# Side-chain chemistry of a nanobody designed against a PemK/MazF toxin

Target, a bacterial type II toxin-antitoxin PemK/MazF family toxin: MNKFKHGDIVLVRFPFTDLKSSKLRPALVISSRGEDLIVVGIFSRIPDEIKDTWVVISEEIQDFSKTGLKKTSITKTEKIATIRHTIVSRKLGKLPSNLLDQVNQALKRALELR

Starting nanobody: QLQLVESGGGLVQAGGSMRLSCAASGFTLDLYTGWHRQAPGKQRELVAKIVSGKTYYDDSVKGRFTISRDNTKNTVYLQMNSLKVEDTAVYYCAAFYQSPSRSGQYWGQGTQVTVSS

The predicted pose of the binder on its target:
Amino acid sequence: MNKFKHGDIVLVRFPFTDLKSSKLRPALVISSRGEDLIVVGIFSRIPDEIKDTWVVISEEIQDFSKTGLKKTSITKTEKIATIRHTIVSRKLGKLPSNLLDQVNQALKRALELR
Amino acid sequence: QLQLVESGGGLVQAGGSMRLSCAASGFTLDLYTGWHRQAPGKQRELVAKIVSGKTYYDDSVKGRFTISRDNTKNTVYLQMNSLKVEDTAVYYCAAFYQSPSRSGQYWGQGTQVTVSS
């Protein structure tokens, strides 16, 4: 039974950037659709330039501990995937609602929506 | 209006020191700020950055350059010591601004640093 919902941070084995990698990494649940989840990748490497389709999850924010992340991370909304909920290893936590609002706007930019 | 203004560039002899400043207006420098440089005929490259209070340096400047931020002045600095001719470039301040209504990386106009032998 799919128990995951919008704003959940989950641990999944999915190669968002490197097709050969299958390590566990965090992902943000955008939508839950029956047996499926739409997710975007969460990455701990901080690039030299930040895109406007990304949202920085700073370890200095209030309630960072509720995310279940270990350090400042970036959710990259163009790194989007549909996955079966059964491949989720576990739930790490939830993204605070103010950052979820920013993710919604970044996702519109990544998908070129008006 | 969101703006970054660099100052402090100029001419310096190799082995010398120089401090660059970048003042922000219209937003707070609290998330991601850094210095990049572009030498003639080369691509712009990261020099140093502060991300969520942690500092990162390109290998070519470690031990010689120090990035810092003064929150009361909303200003980021780059202290450059033991300058080499290879450090000659236009230096750009960069910051990432993030809000529900607007996000983006902002750049200053650049300041020239010229290191003479």

The site centred on the target's Ile46 to Glu60 stretch, where hydrophobic Ile46, Ile50 and Val56 lay between the acidic pairs Asp48/Glu49 and Glu59/Glu60. Target Thr72 and a helix bearing Asp101, Gln102 and Arg109 bordered it. Numbering runs sequentially along each chain, without an antibody scheme.

Every structure and binding effect here was computed, not measured. Each variant was built on and compared with the reference, the best design so far, initially the starting nanobody.

## Q98W and Q105K

Q98W with Q105K sharply reduced predicted binding. In CDR3, Gln98 had hydrogen-bonded to target Gln102 and the Val56 backbone, and Gln105 to the target's Ile50 backbone. The variant could not be placed reliably, so the loss of these bonds is only a plausible cause.

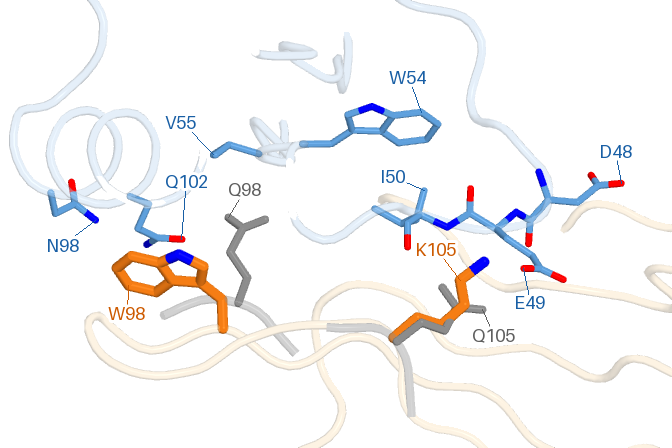
Q98W and Q105K overlaid on the reference pose, with old side chains gray, new ones orange, and target residues, including Ile50 and Gln102, blue. These views use one predicted model apiece and draw its polar contacts as dashes; the discussion ignores those that don't recur across predictions.

## D30E, Q98S and Q105R

With D30E, Q98S and Q105R, computed binding went far down. Binder Asp30 had only grazed target Glu60, so replacing the hydrogen-bonding glutamines seems the likelier problem, although no dependable structure emerged.

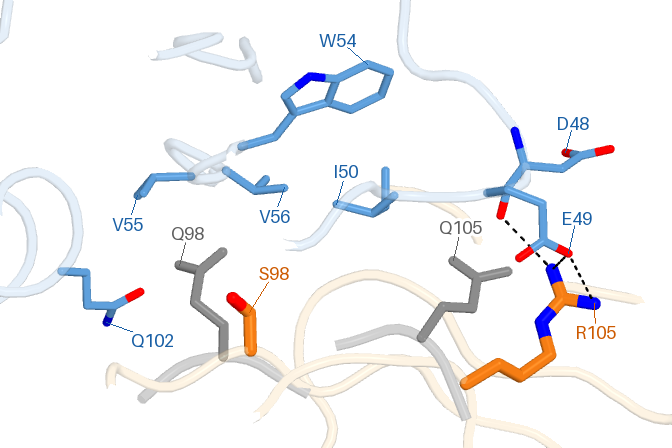
Q98S and Q105R near target Ile50, Val56 and Gln102.

## D30N and V51W

D30N plus V51W was expected to hurt. Binder position 30 stayed peripheral. In CDR2, Val51 had rested on target Ile46, whereas tryptophan also reached Pro47, Ile50, Val56, Thr72 and Ile74. Binder Tyr32 and Ser52 lost hydrogen bonds, suggesting that the bulky ring gained contact at its neighbours' expense.

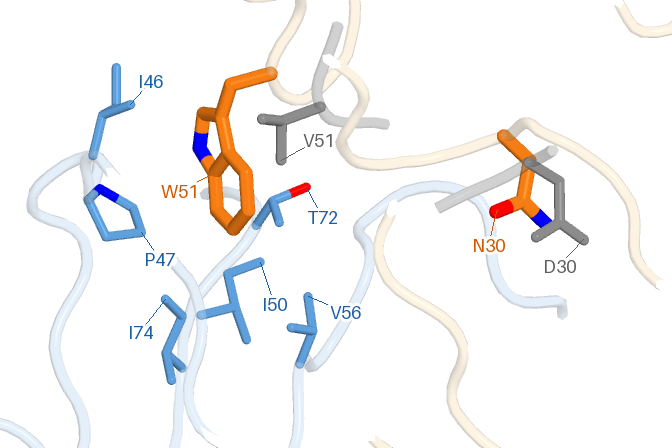
V51W and D30N, with target Ile46, Ile50 and Val56.

## G53S and P100L

G53S and P100L improved predicted binding, and this variant became the reference. In CDR2, Ser53 hydrogen-bonded to target Glu60, which glycine had scarcely reached. In CDR3, Leu100 met target Asp101, where proline had met Gln102, and binder Gln98 lost its Gln102 contacts. A hydroxyl suits a carboxylate, but neither mutation was tested alone.

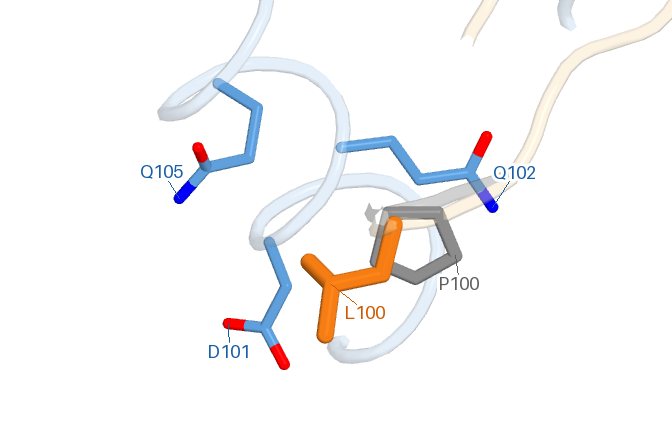
P100L beside target Asp101, Gln102 and Gln105.

## Y32R and S103E

Y32R with S103E was predicted to be severely damaging, and gave no trustworthy pose. CDR1 Tyr32 had lain against target Ile46, Asp48 and Ile50, while CDR3 Ser103 skirted target Asp52 and Arg109. A charged arginine probably suited the isoleucines poorly, despite the acid nearby.

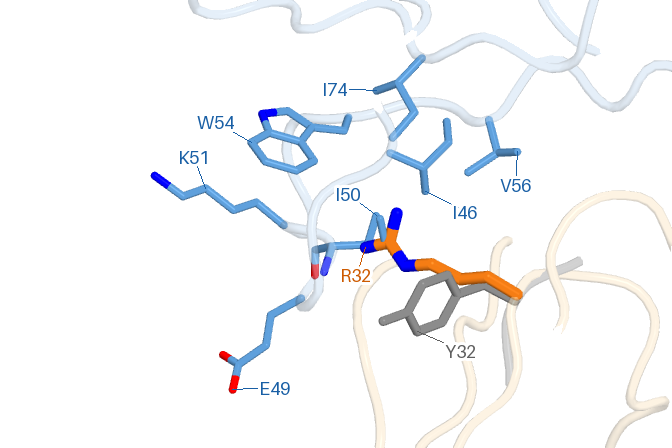
Y32R overlaid on the reference pose, near target Ile46, Ile50 and Val56.

## K54F, F96L and Q105S

Computed binding fell steeply with K54F, F96L and Q105S. They removed a lysine paired with target Glu59, a ring lying on target Ile50, Lys51 and Val56, and an amide bonded to the Ile50 backbone. With the new geometry uncertain, any of these could have mattered.

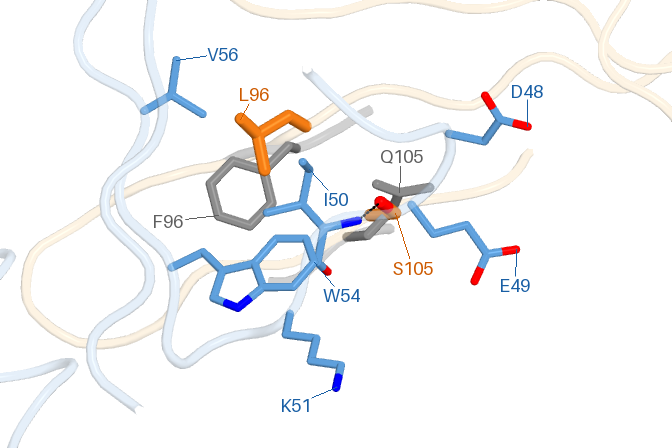
F96L and Q105S near target Ile50, Lys51 and Val56.

## K49R, F96I and Q105V

K49R, F96I and Q105V greatly reduced predicted binding. Binder Arg49 kept lysine's salt bridge to target Asp48 but lost its bond to the Pro47 backbone. Binder Ile96 and Val105 retained only target Ile50, and CDR2 lost polar links to target Glu59 and Glu60. The shorter, branched side chains may have covered the loop too sparsely.

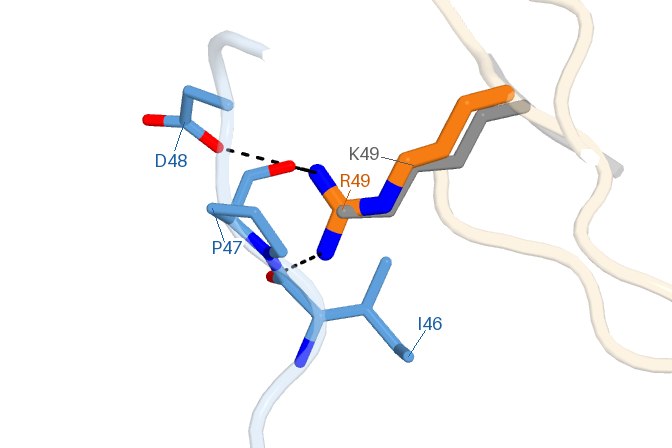
K49R beside target Ile46, Pro47 and Asp48.

## S52Y and S99G

S52Y with S99G was expected to hurt badly. CDR2 Ser52 had hydrogen-bonded to target Ser58 and Thr72; tyrosine merely leaned on Ser58 and Glu60, its hydroxyl presumably too far out. Binder position 99 remained marginal to target Gln102, though glycine could have loosened CDR3.

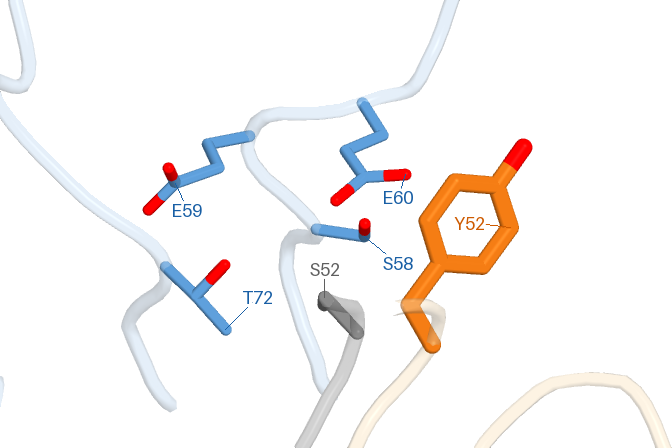
S52Y among target Ser58, Glu60 and Thr72.

## S52H and G104K

S52H and G104K drove computed binding far down. Histidine bonded to target Glu60 in place of serine's partners, Ser58 and Thr72, again suggesting a niche for a small hydroxyl. Binder Lys104 found no lasting partner, where glycine had brushed target Asp52.

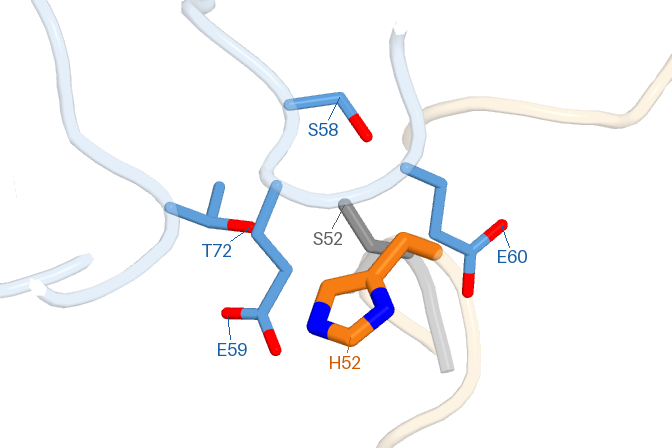
S52H among target Ser58, Glu60 and Thr72.

## Y32M and S103K

Y32M plus S103K was predicted to be highly damaging. Methionine touched target Ile46, Ile50 and Val56 but gave up tyrosine's Asp48 contacts. Lysine bonded to the target's Trp54 backbone yet approached Arg109, a possible source of repulsion. Binder Gln105 also lost hold of target Glu49 and Ile50.

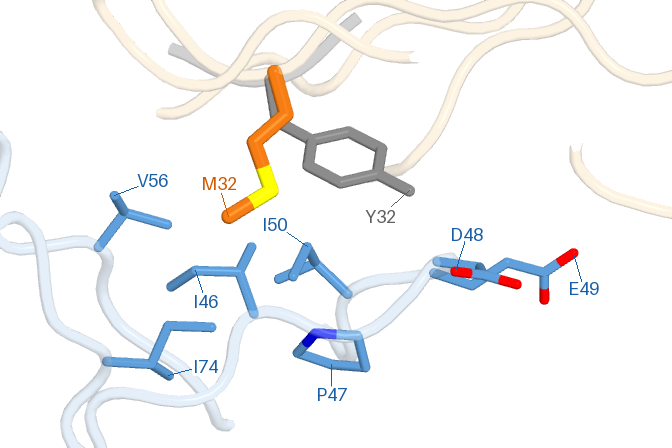
Y32M near target Ile46, Asp48, Ile50 and Val56.

## Y97L and Q105M

Y97L and Q105M were predicted to be advantageous together and were carried forward. In CDR3, Met105 lay against target Ile50, replacing glutamine's backbone bond and Glu49 contact with nonpolar packing. Binder position 97 had no persistent target contact before or after, so any contribution from it was probably indirect.

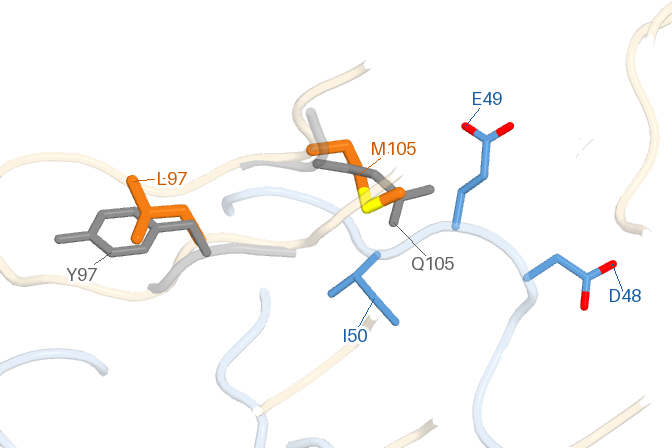
Q105M and Y97L, with target Asp48, Glu49 and Ile50.

## L97P and L100V

With L97P and L100V, predicted binding was much reduced. Binder Leu100 had touched target Asp101 and Gln102; valine held neither. Binder Pro97 made no stable contact either, but neighbouring Phe96 and Gln98 lost packing against the target, suggesting that proline distorted CDR3.

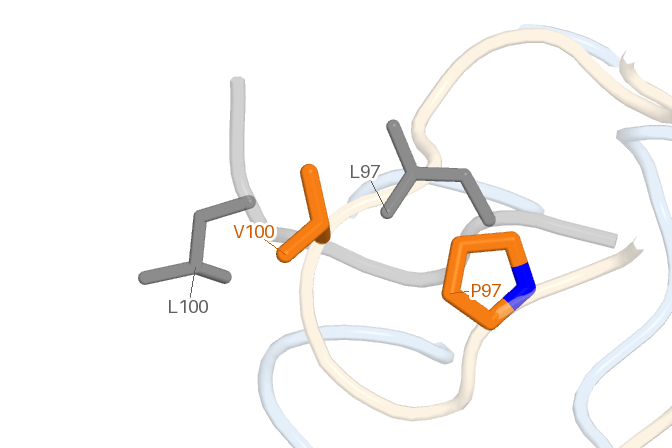
L100V and L97P, with the old binder overlaid on the new pose.

## Y32I and Q98N

Y32I with Q98N was expected to hurt considerably. Isoleucine kept target Ile50 and reached Val56, but lacked tyrosine's Asp48 contacts. The shorter asparagine preserved the bond to the target's Val56 backbone while losing Val55. Either the missing ring or the shorter reach could have been responsible.

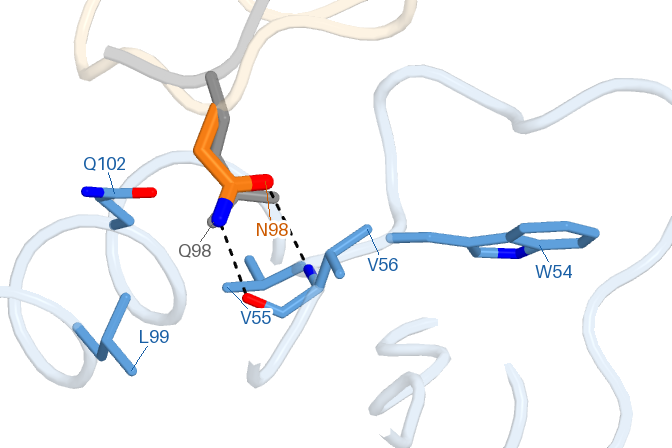
Q98N beside target Val55, Val56 and Gln102.

## Y32F, T33S and L100V

Computed binding went up with Y32F, T33S and L100V, giving a new reference. Binder Phe32 lost tyrosine's bond to the target's Asp48 backbone but covered Ile46 as well as Asp48 and Ile50, implying that the hydroxyl was dispensable. Binder position 33 stayed off the target, and Val100 touched target Asp101. Valine's acceptance here points to proline as the earlier difficulty in L97P with L100V.

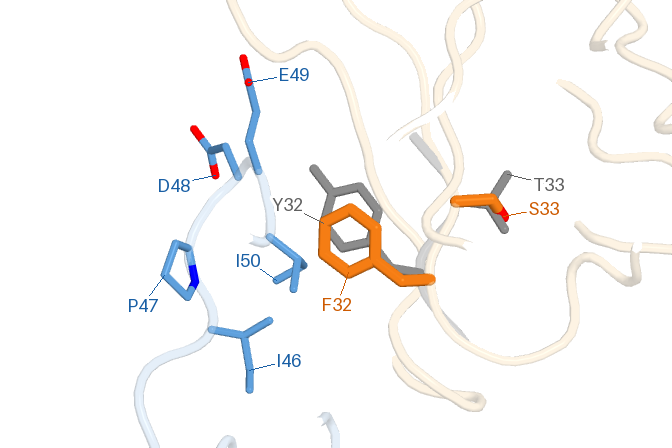
Y32F and T33S, with target Ile46, Asp48 and Ile50.

## Q98I, S99L and M105H

Q98I, S99L and M105H were predicted to be very damaging, and left the binder's placement unresolved. Isoleucine's side chain cannot reproduce glutamine's hydrogen bonds to target Val56 and Gln102, and histidine may fit target Glu49 and Ile50 less well than flexible methionine. Binder Ser99 had hardly engaged the target.

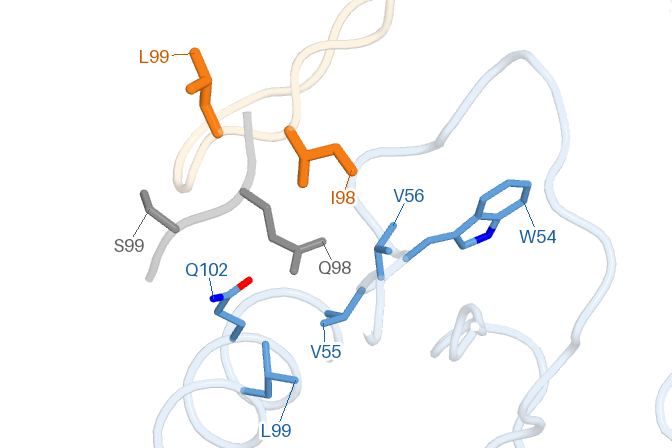
Q98I and S99L near target Val55, Val56 and Gln102.

## F32W and S101D

F32W with S101D reduced predicted binding. Tryptophan gained a bond to the target's Pro47 backbone but left Ile46, and binder Met105 lost target Glu49. The larger ring may have fitted less snugly. Binder position 101 had no regular partner either way, so contacts cannot explain its role.

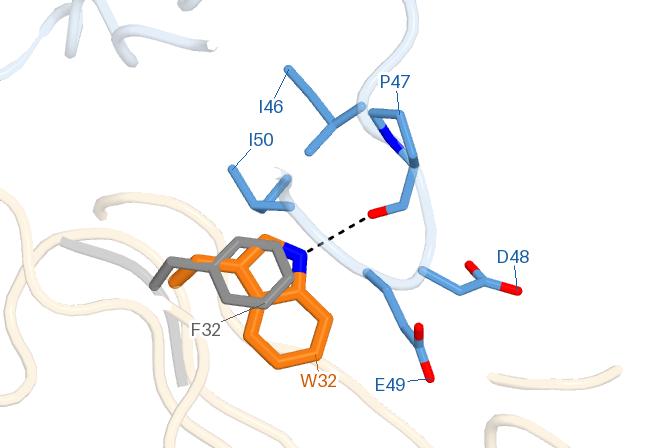
F32W beside target Ile46, Pro47, Asp48 and Ile50.

## S52T and S53P

Computed binding went down with S52T and S53P. The serines had hydrogen-bonded to target Ser58, Thr72 and Glu60; threonine only rested on Glu60, and proline on Glu59 and Glu60. Proline has neither a hydroxyl nor a backbone NH, and threonine's methyl may have hindered its hydroxyl's placement.

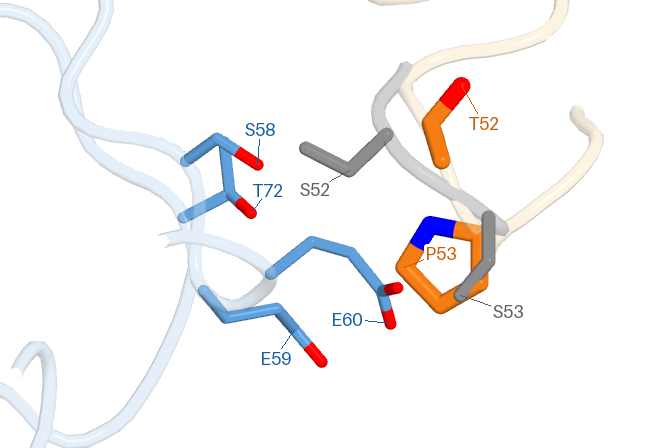
S52T and S53P near target Ser58, Glu59, Glu60 and Thr72.

## The best design and what the target wants

The best design came from the Y32F, T33S and L100V variant: QLQLVESGGGLVQAGGSMRLSCAASGFTLDLFSGWHRQAPGKQRELVAKIVSSKTYYDDSVKGRFTISRDNTKNTVYLQMNSLKVEDTAVYYCAAFLQSVSRSGMYWGQGTQVTVSS

Relative to the start it carried Y32F, T33S, G53S, Y97L, P100V and Q105M. Its predicted binding was greatly improved, and its interface was modelled with confidence.

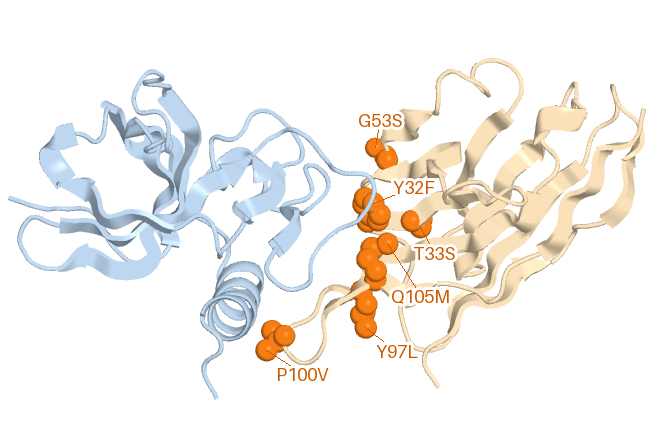
The final complex, with the target pale blue, the binder pale orange and side chains that differ from the start as orange spheres.

The predictions favoured nonpolar cover for target Ile46, Ile50 and Val56: phenylalanines at binder positions 32 and 96, leucine at 31, compact valine at 51 and methionine at 105. Around these, they favoured closely matched polar groups: binder Lys49 for target Asp48 and the adjacent backbone, serines at 52 and 53 for target Ser58, Thr72 and Glu60, and binder Gln98 for the target's Val56 backbone and Gln102.

Because mutations came in groups, individual preferences remain inferences. On the binder, the predictions argued against replacing Gln98 or Phe96, enlarging positions 51 or 52, removing the ring at 32 or expanding it to tryptophan, and introducing proline at 53 or 97. Variants adding charge at 103 to 105 also fared poorly, even when that charge was positive and the site largely acidic.